# Computed mutational analysis of a minibinder against a bacterial thiazoline carboxylate hydrolase

## Target and site

The target was L-2-amino-thiazoline-4-carboxylic acid hydrolase from Bacteria; the sequence used may be one domain of the protein.

Target sequence: MLATRTLEQVDGASLRWLSDEIDLFLESLEPQARRLRRLADLGQLPSAGNRLMVELAIYTAAAYRALLEAGLSRASAQSVVADIGWDVYALLLRLNSLPLRLITRDPGRRLRGTIGLLLRFPFNAPGAPGYTIEARREGDDMITHFTHCPPQTFIRTLVAETGDRGDLDAFYESWCQYDWPGADIIANDGHRGHYERRQTLSRGDPVCDMCWKAQAKSNGT

The site was formed mostly by helices. Its surface was rich in leucine, including L52, L56, L91, L92, L95 and L98, with the aromatic residues Y59 and F121 among them. Polar and charged groups were interspersed: T60 and N96, the acidic D23, E30, E55 and D87, and the basic R120.

The starting binder was a 63-residue minibinder with two helices. Helix 1 supplied most of the contacts, and helix 2 added a smaller set through V46, R49, L50, F53 and F57.

Starting design: MRRRSRRRDLALVAFRDPMLRYIDELFPFWVAFFLDSDDDDDSERVLRRLRRFKRRFKRFLRF

In silico complex, binder last:
């Protein structure tokens, strides 16, 4: 990814990283994640799944800040982190979707079943400091309204304790965007629009009002 | 892995530890969930396929 991508530095120059720059970035990432993890209070999270989701947010923020320290503009750092996070999300989601993919070809059953399993791991929701999720079936669709999101809460704590470096925007433009193509991965029917959300916690809204749609919104393809 | 050892996906290297930990929690969850249902051939077949994918994916992450 970084080895094949032209990156924009803060002075507007384009840059393609060599293997040495990539190695330095990777070497700086783990110490940065270790520093940021001190703010997460992972021991208070109610499950391994919830702790793992906050760990992914820690690594996302650490990568973003390491890229800023390497001289990238906020826009370039945000874009790179979004691509890195997508590769992680997509691989994990493909794994999570395998049981239902093996059981049924019906996209609606894939969505409802996979979301149901995800609500047990990693998104089990016993309430804050863990996830708070109101979930229900609506016809063939699945509703999952998040009112507390430990990853988002970690990012807000990071900003409050260490200053805003654009961290919440970077989180919003990455992990908060992946469910749109993610629902299409779960359904795997060649259609798009299996997901809707109008409100997002990381934007200051009171809820992530997620709807997982059995029938794709676009009536094509 | 001569062709692929030099061209790791950066995301998989950067997020390797949390991804491996996620996978290590995911498979026991699948085993517990599917064994809690009826113990039939379909459940066991699904678990064998999931175990194969897990093993293959973890090997990929180590390189």
């Amino acid at each position: 990814m970084l080895a094949t991508r032209t990156l924009e530095q803060v002075d507007g120059a384009s840059l393609r990283w060599l293997s040495d720059e990539i190695d330095l970035f990777l070497e700086s990432l783990e110490p940065q994640a270790r520093r940021l993890r001190r703010l997460a209070d992972l021991g208070q999270l109610p499950s391994a799944g919830n702790r793992l989701m906050v760990e992914l947010a820690i690594y996302t923020a650490a990568a973003y800040r390491a890229l800023l320290e390497a001289g990238l503009s906020r826009a370039s750092a945000q874009s790179v982190v979004a691509d890195i996070g997508w590769d992680v999300y997509a691989l994990l989601l493909r794994l999570n979707s395998l049981p239902l993919r093996l059981i049924t070809r019906d996209p609606g059953r894939r969505l409802r079943g996979t979301i149901g399993l995800l609500l047990r791991f990693p998104f089990n929701a016993p309430g804050a400091p863990g996830y708070t999720i109101e979930a229900r079936r609506e016809g063939d669709d699945m509703i999952t309204h998040f009112t507390h999101c430990p990853p988002q809460t970690f990012i807000r704590t990071l900003v409050a304790e260490t200053g805003d470096r654009g961290d919440l925007d970077a989180f919003y433009e990455s992990w908060c965007q992946y469910d749109w193509p993610g629902a299409d991965i779960i359904a795997n029917d060649g259609h798009r629009g299996h997901y809707e959300r109008r409100q997002t916690l990381s934007r200051g809204d009171p809820v992530c009002d997620m709807c997982w749609k059995a029938q794709a919104k676009s009536n094509g393809t | 892995m001569r062709r692929r050892s030099r061209r790791r996906d950066l995301a998989l290297v950067a997020f390797r530890d949390p991804m491996l930990r996620y996978i290590d929690e995911l498979f026991p969850f699948w085993v517990a969930f599917f064994l809690d249902s009826d113990d039939d051939d379909d459940s066991e077949r699904v678990l064998r396929r999931l175990r194969r994918f897990k093993r293959r994916f973890k090997r990929f992450l180590r390189f």

Structures and outcomes alike were computed; no effect described here has been checked by experiment. Each mutant was compared with the reference, meaning the best design up to that point.

## L10A + L26Q + F57W

In the reference, L10 touched target L2 and L26, binder L26 lay against L95 and F121, and F57 on helix 2 met L91 and L95. The mutant shortened the first, made the second polar and enlarged the third. Predicted binding was essentially unchanged, and the reference was kept. A10 nearly lost its contact, Q26 kept F121 and gained an H-bond to N96, and W57 reached R94 as well as both leucines. These gains may have offset the lost leucine packing.

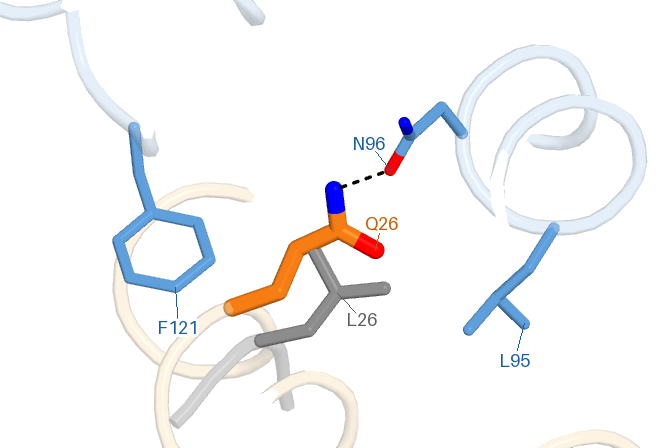
Close-up of L26Q with target residues L95, N96 and F121; the old side chain is gray, the new one orange and the target blue. Throughout, dashed lines are the polar contacts of just the one model drawn; the description keeps to bonds found in a majority of the models.

## M19V + Y22W

M19 packed against V88, L91 and L92. Y22 sat among L52, L92, N96, F121 and P122, with an H-bond to N96. The calculation found no meaningful difference between mutant and reference, so the reference stood. V19 retained only L92, whereas W22 kept the H-bond and added M53 and L56. A larger aromatic ring at position 22 probably compensated for the smaller residue at 19.

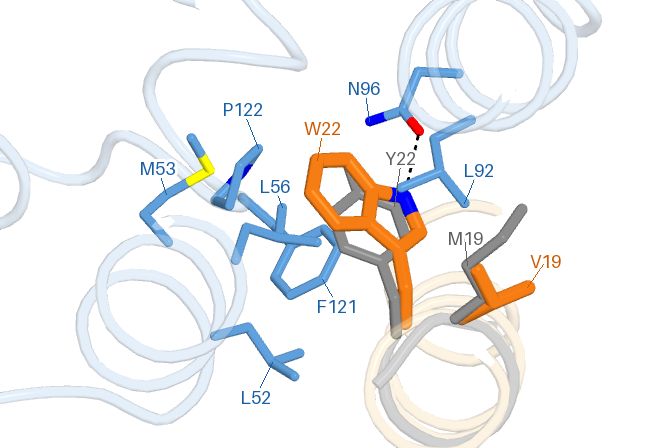
Close-up of Y22W and M19V with target residues L52, M53, L56, L92, N96, F121 and P122.

## M19Y + R21K + F33E

Here M19 again faced V88, L91 and L92, R21 formed a salt bridge with E55, and F33 packed on L117. The mutations introduced an aromatic ring, a different basic residue and an acid. The mutant was disfavored by the calculation and was not carried forward. Y19 held the same three contacts and E33 gained a salt bridge with R120, but K21 lost the one with E55. That lost charge pairing may have contributed, although the three effects cannot be separated.

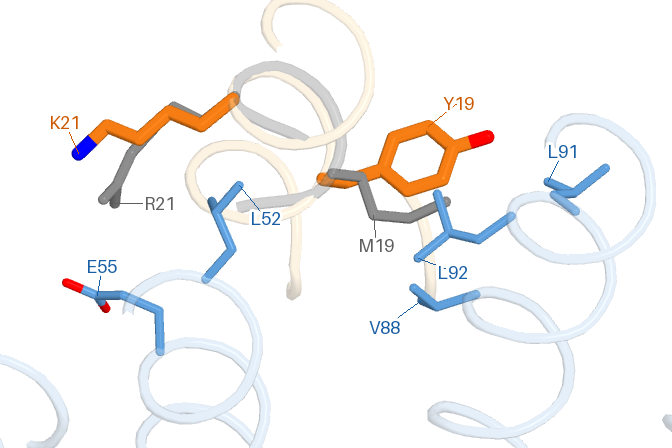
Close-up of M19Y and R21K with target residues L52, E55, V88, L91 and L92.

## A11K + A14L + L26Y

A11 packed on I84 and D87, A14 made only slight contact with L26, L29 and Y59 of the target, and binder L26 covered L95 and F121. All three positions received bulkier side chains. Binding was predicted to diminish strongly, and the reference remained in place. The model gave no reliable placement for the mutant, so its contacts cannot be read. Added bulk at the two alanines, where the helix ran close to the target, is one plausible cause.

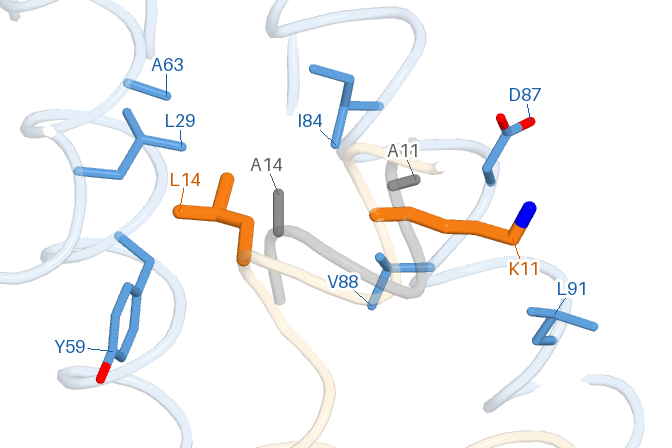
Close-up of A11K and A14L with target residues L29, Y59, A63, I84, D87, V88 and L91.

## D9S + F15N

D9 had no steady contact with the target. F15 was enclosed by L56, Y59, T60, I84 and V88. With serine and asparagine in their places, the modelled interface deteriorated markedly, and the mutant was set aside. N15 kept only V88. A small polar side chain probably left this largely hydrophobic pocket poorly filled.

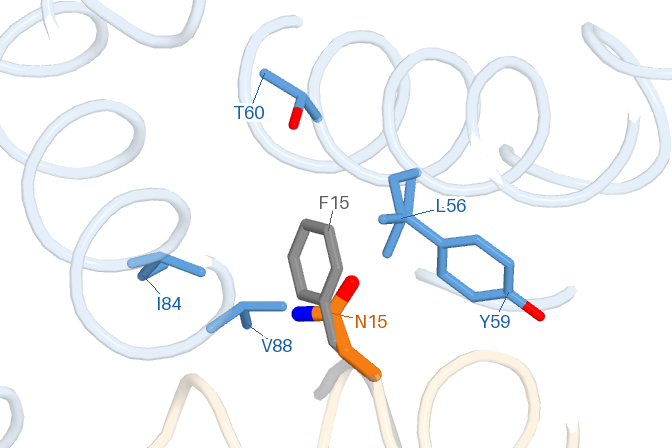
Close-up of F15N with target residues L56, Y59, T60, I84 and V88.

## D9E + E25K + F29Y

E25 lay against A48, L52 and F121, and F29 against L117, R120 and F121; D9 was again without steady contact. The mutant reversed the charge at 25 and added a hydroxyl at 29. It was predicted to bind about as well as the reference, which was retained. K25 preserved all three contacts, and Y29 gave up only L117. The similar size of the new side chains may explain the tolerance.

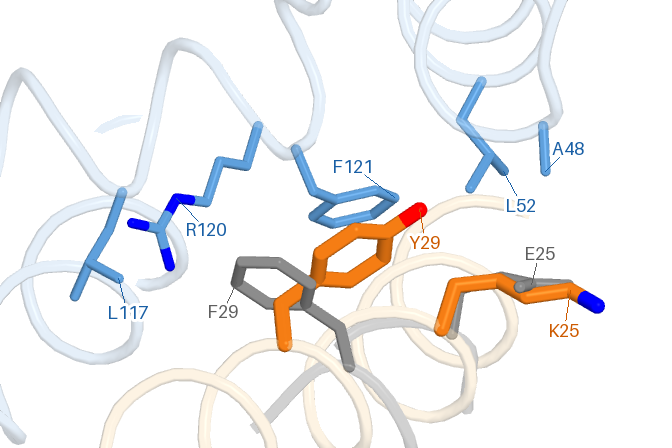
Close-up of E25K and F29Y with target residues A48, L52, L117, R120 and F121.

## A11Y + F15Q + F34D

This mutant placed a large ring at A11, beside I84 and D87, a polar amide at F15 in its five-residue pocket, and an acid at F34, which packed on P99. The calculation disfavored it heavily, and the reference did not change. No trustworthy pose emerged, so the individual contributions stay unresolved. Loss of hydrophobic character at both 15 and 34 was a likely burden.

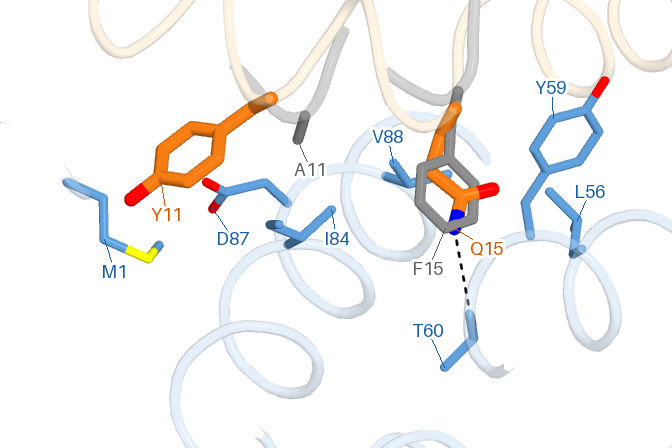
Close-up of F15Q and A11Y with target residues M1, L56, Y59, T60, I84, D87 and V88.

## A11G + I23V + D36E

A11 contacted I84 and D87, I23 contacted L95, and D36 had no steady partner. Each mutation was a modest change in size. The mutant was predicted to boost binding and became the new reference. G11 and V23 touched the target only lightly, and E36 still lacked a steady contact. Elsewhere, L12 gained D87, while W30 gained L98 and an H-bond to the backbone of L95. The W30 contacts may have helped, but the contribution of each mutation was not isolated.

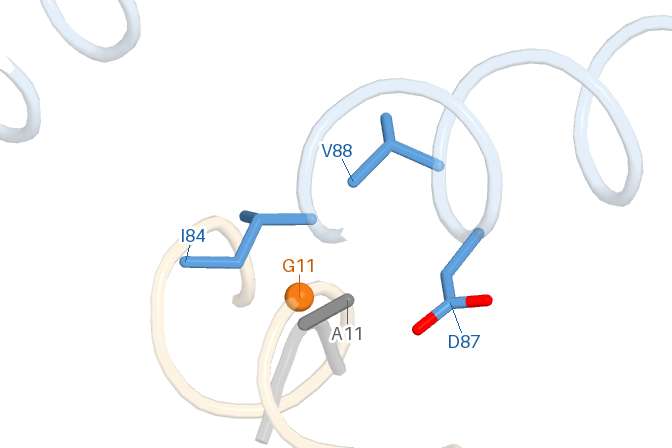
Close-up of A11G with target residues I84, D87 and V88.

## Y22H + F29M + F33I

In the new reference, Y22 packed on L92, N96, F121 and P122 and H-bonded to N96. F29 met R120 and F121, and F33 met P99, L100, I103 and L117. Replacing all three aromatic residues was predicted to diminish binding severely, and the reference was kept. H22 still H-bonded to N96, but M29 held only F121, and I33 shifted to L117 and R120. W30 also lost its H-bond to the backbone of L95. Reduced aromatic and hydrophobic coverage is a reasonable explanation for the combined effect.

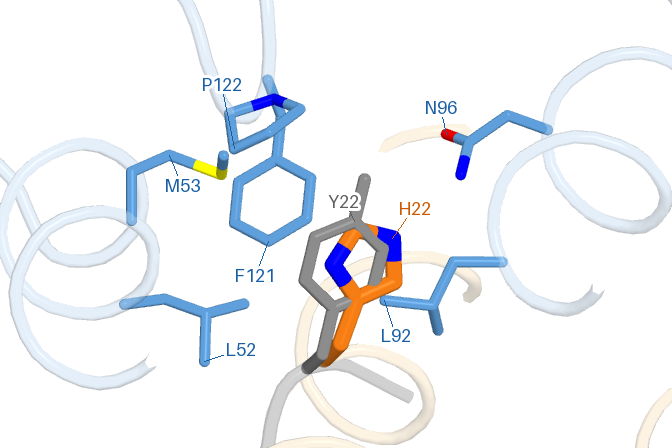
Close-up of Y22H with target residues L52, M53, L92, N96, F121 and P122.

## A14E + F29M

A14 made slight contact with L26, L29 and Y59, while F29 packed on R120 and F121. The mutant put an acid at the first position and a flexible side chain at the second. The modelled interface deteriorated, and the reference stood. E14 packed on L29 and Y59, M29 moved to L117, and E36 gained a salt bridge with R120. That salt bridge did not rescue the mutant; a charged group against a mostly hydrophobic patch may have been costly.

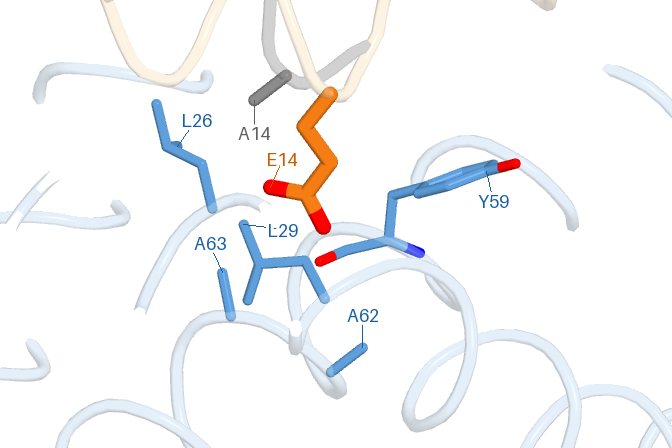
Close-up of A14E with target residues L26, L29, Y59, A62 and A63.

## E25S + F29M + F34Y

E25 covered A48, L52 and F121, F29 covered R120 and F121, and F34 packed on P99 and L102. The calculation disfavored the mutant, leaving the reference in place. S25 and M29 each retained only F121. Y34 gained an H-bond to the backbone of P99 but lost L102. The smaller residue at 25 probably covered less of the surface, though its share of the effect is unknown.

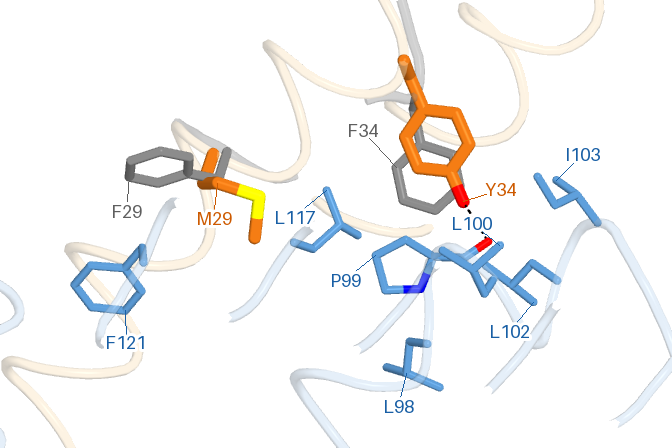
Close-up of F34Y and F29M with target residues L98, P99, L100, L102, I103, L117 and F121.

## F15R + F53M + F57H

F15 occupied its pocket of L56, Y59, T60, I84 and V88, F53 packed on L95, and F57 on L91 and L95. The mutant replaced these three phenylalanines with a charged, a flexible and a polar residue. Predicted binding fell sharply, and the mutant was not adopted. Its pose was too uncertain for contacts to be assigned. Arginine's charge was probably a poor match for the pocket around position 15.

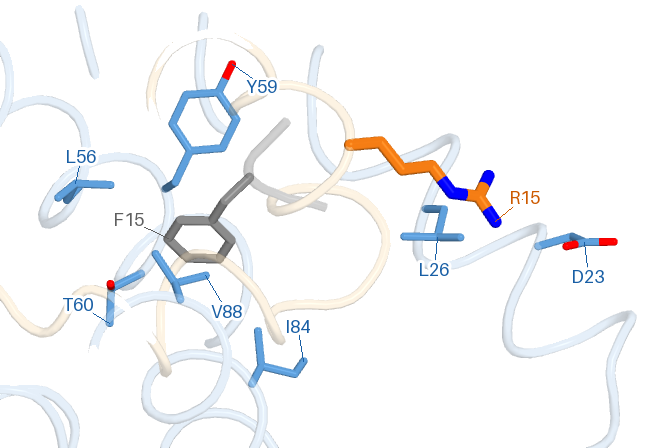
Close-up of F15R, laid onto the earlier design's pose, with target residues D23, L26, L56, Y59, T60, I84 and V88.

## F15M + Y22F

Both mutations kept hydrophobic side chains: methionine in the F15 pocket, and phenylalanine for Y22, which had contacted L92, N96, F121 and P122 and H-bonded to N96. Even so, a large loss of binding was predicted, and the reference was unchanged. M15 kept every contact except L56. F22 packed on L52, L92, F121 and P122 but lost N96 altogether. Without its hydroxyl, F22 could not replace the tyrosine's H-bond, a likely part of the loss.

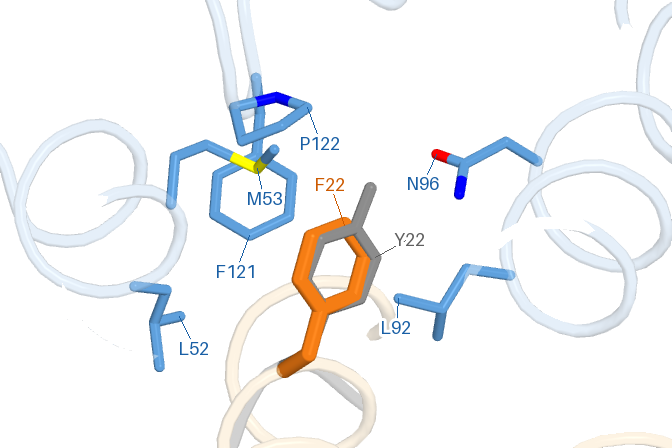
Close-up of Y22F with target residues L52, M53, L92, N96, F121 and P122.

## D38A + F57M

D38, in the loop between the helices, had no steady target contact, and F57 packed on L91 and L95. The mutant removed a charge from the loop and exchanged an aromatic ring for a flexible side chain. It was favored by the calculation and became the reference. A38 remained without contact, and M57 kept only L95. The contacts do not explain the improvement, nor do they show which mutation produced it.

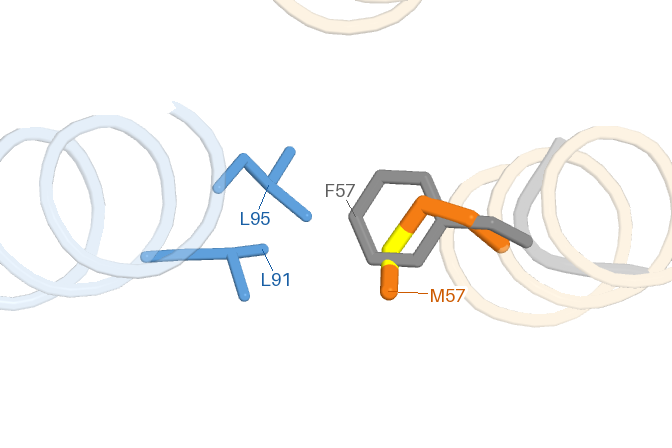
Close-up of F57M with target residues L91 and L95.

## A14I + F29V

A14 lay lightly against L26, L29 and Y59, and F29 packed on R120 and F121. The mutant enlarged the first side chain and reduced the second. Binding was predicted to diminish, so the reference was kept. I14 packed on F25, L26, L29, Y59 and I84, while V29 made only weak contact with L117 and F121. The extra contacts at 14 did not compensate, perhaps because valine was too small at 29.

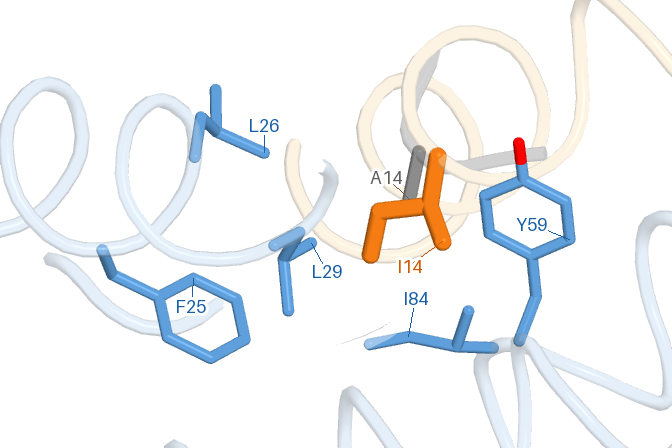
Close-up of A14I with target residues F25, L26, L29, Y59 and I84.

## F15Y + E25Q + L26V

F15 still filled its pocket, E25 packed on A48, L52 and F121, and binder L26 on L95 and F121. The mutations added a hydroxyl, neutralized an acid and trimmed a leucine. The modelled interface deteriorated greatly, and the mutant was not carried forward. Y15 H-bonded to the backbone of Y59 but lost L56 and T60, while Q25 and V26 each kept only F121. The reduced hydrophobic coverage may have outweighed the new H-bond.

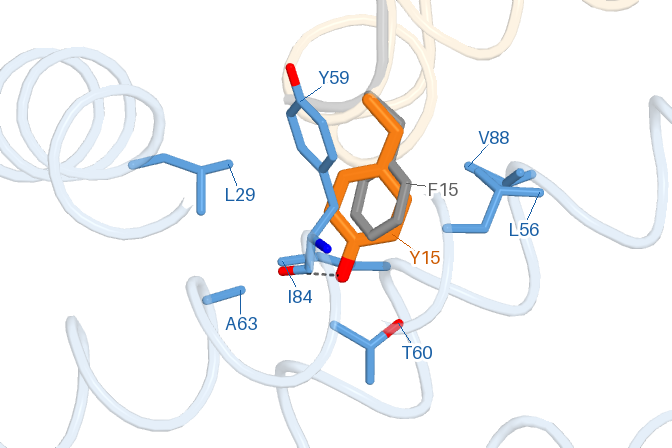
Close-up of F15Y with target residues L29, L56, Y59, T60, A63, I84 and V88.

## Final design

The last reference was the overall best. It carried A11G, I23V, D36E, D38A and F57M, and its predicted binding was far better than that of the starting design.

Final design: MRRRSRRRDLGLVAFRDPMLRYVDELFPFWVAFFLESADDDDSERVLRRLRRFKRRMKRFLRF

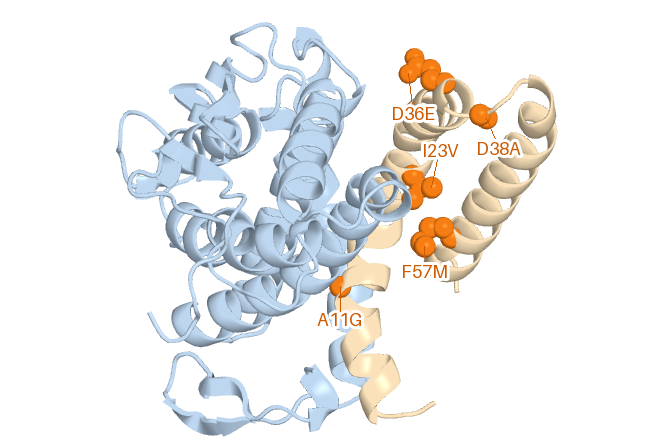
The whole final complex, with the target in pale blue, the binder in pale orange and the side chains that differ from the start as orange spheres.

## What this target wants from a binder

The predictions favor a helix that lays hydrophobic and aromatic side chains along the target's leucine-rich surface. Phenylalanine at position 15 was the most consistent requirement: asparagine, glutamine, arginine, methionine and tyrosine all appeared in strongly disfavored mutants, though always with other mutations.

Position 22 favors an aromatic residue able to H-bond to N96. Tyrosine met that need and tryptophan was tolerated, whereas mutants with histidine or phenylalanine fared much worse. At position 29, phenylalanine or tyrosine appears preferable to methionine or valine. Phenylalanine at 33 and 34 also appears valuable, but its replacements were never examined alone.

Little bulk seems advisable at positions 11 and 14. Glycine at 11 was part of an improved mutant, while larger residues at either position appeared only in disfavored ones. R21 can pair with E55, but the evidence that this matters is weak: one mutant lost the pairing and still matched its reference. Position 25 tolerated lysine in one combination, but serine and glutamine coincided with losses, so a side chain long enough to cover A48, L52 and F121 seems sensible. Position 26 accepted glutamine in one combination, but tyrosine and valine only accompanied large losses. On helix 2, position 57 has more freedom: tryptophan was tolerated and methionine accompanied an improvement.

Polar or charged residues in the F15 pocket are best avoided, as is counting on one new H-bond or salt bridge to repay lost hydrophobic coverage.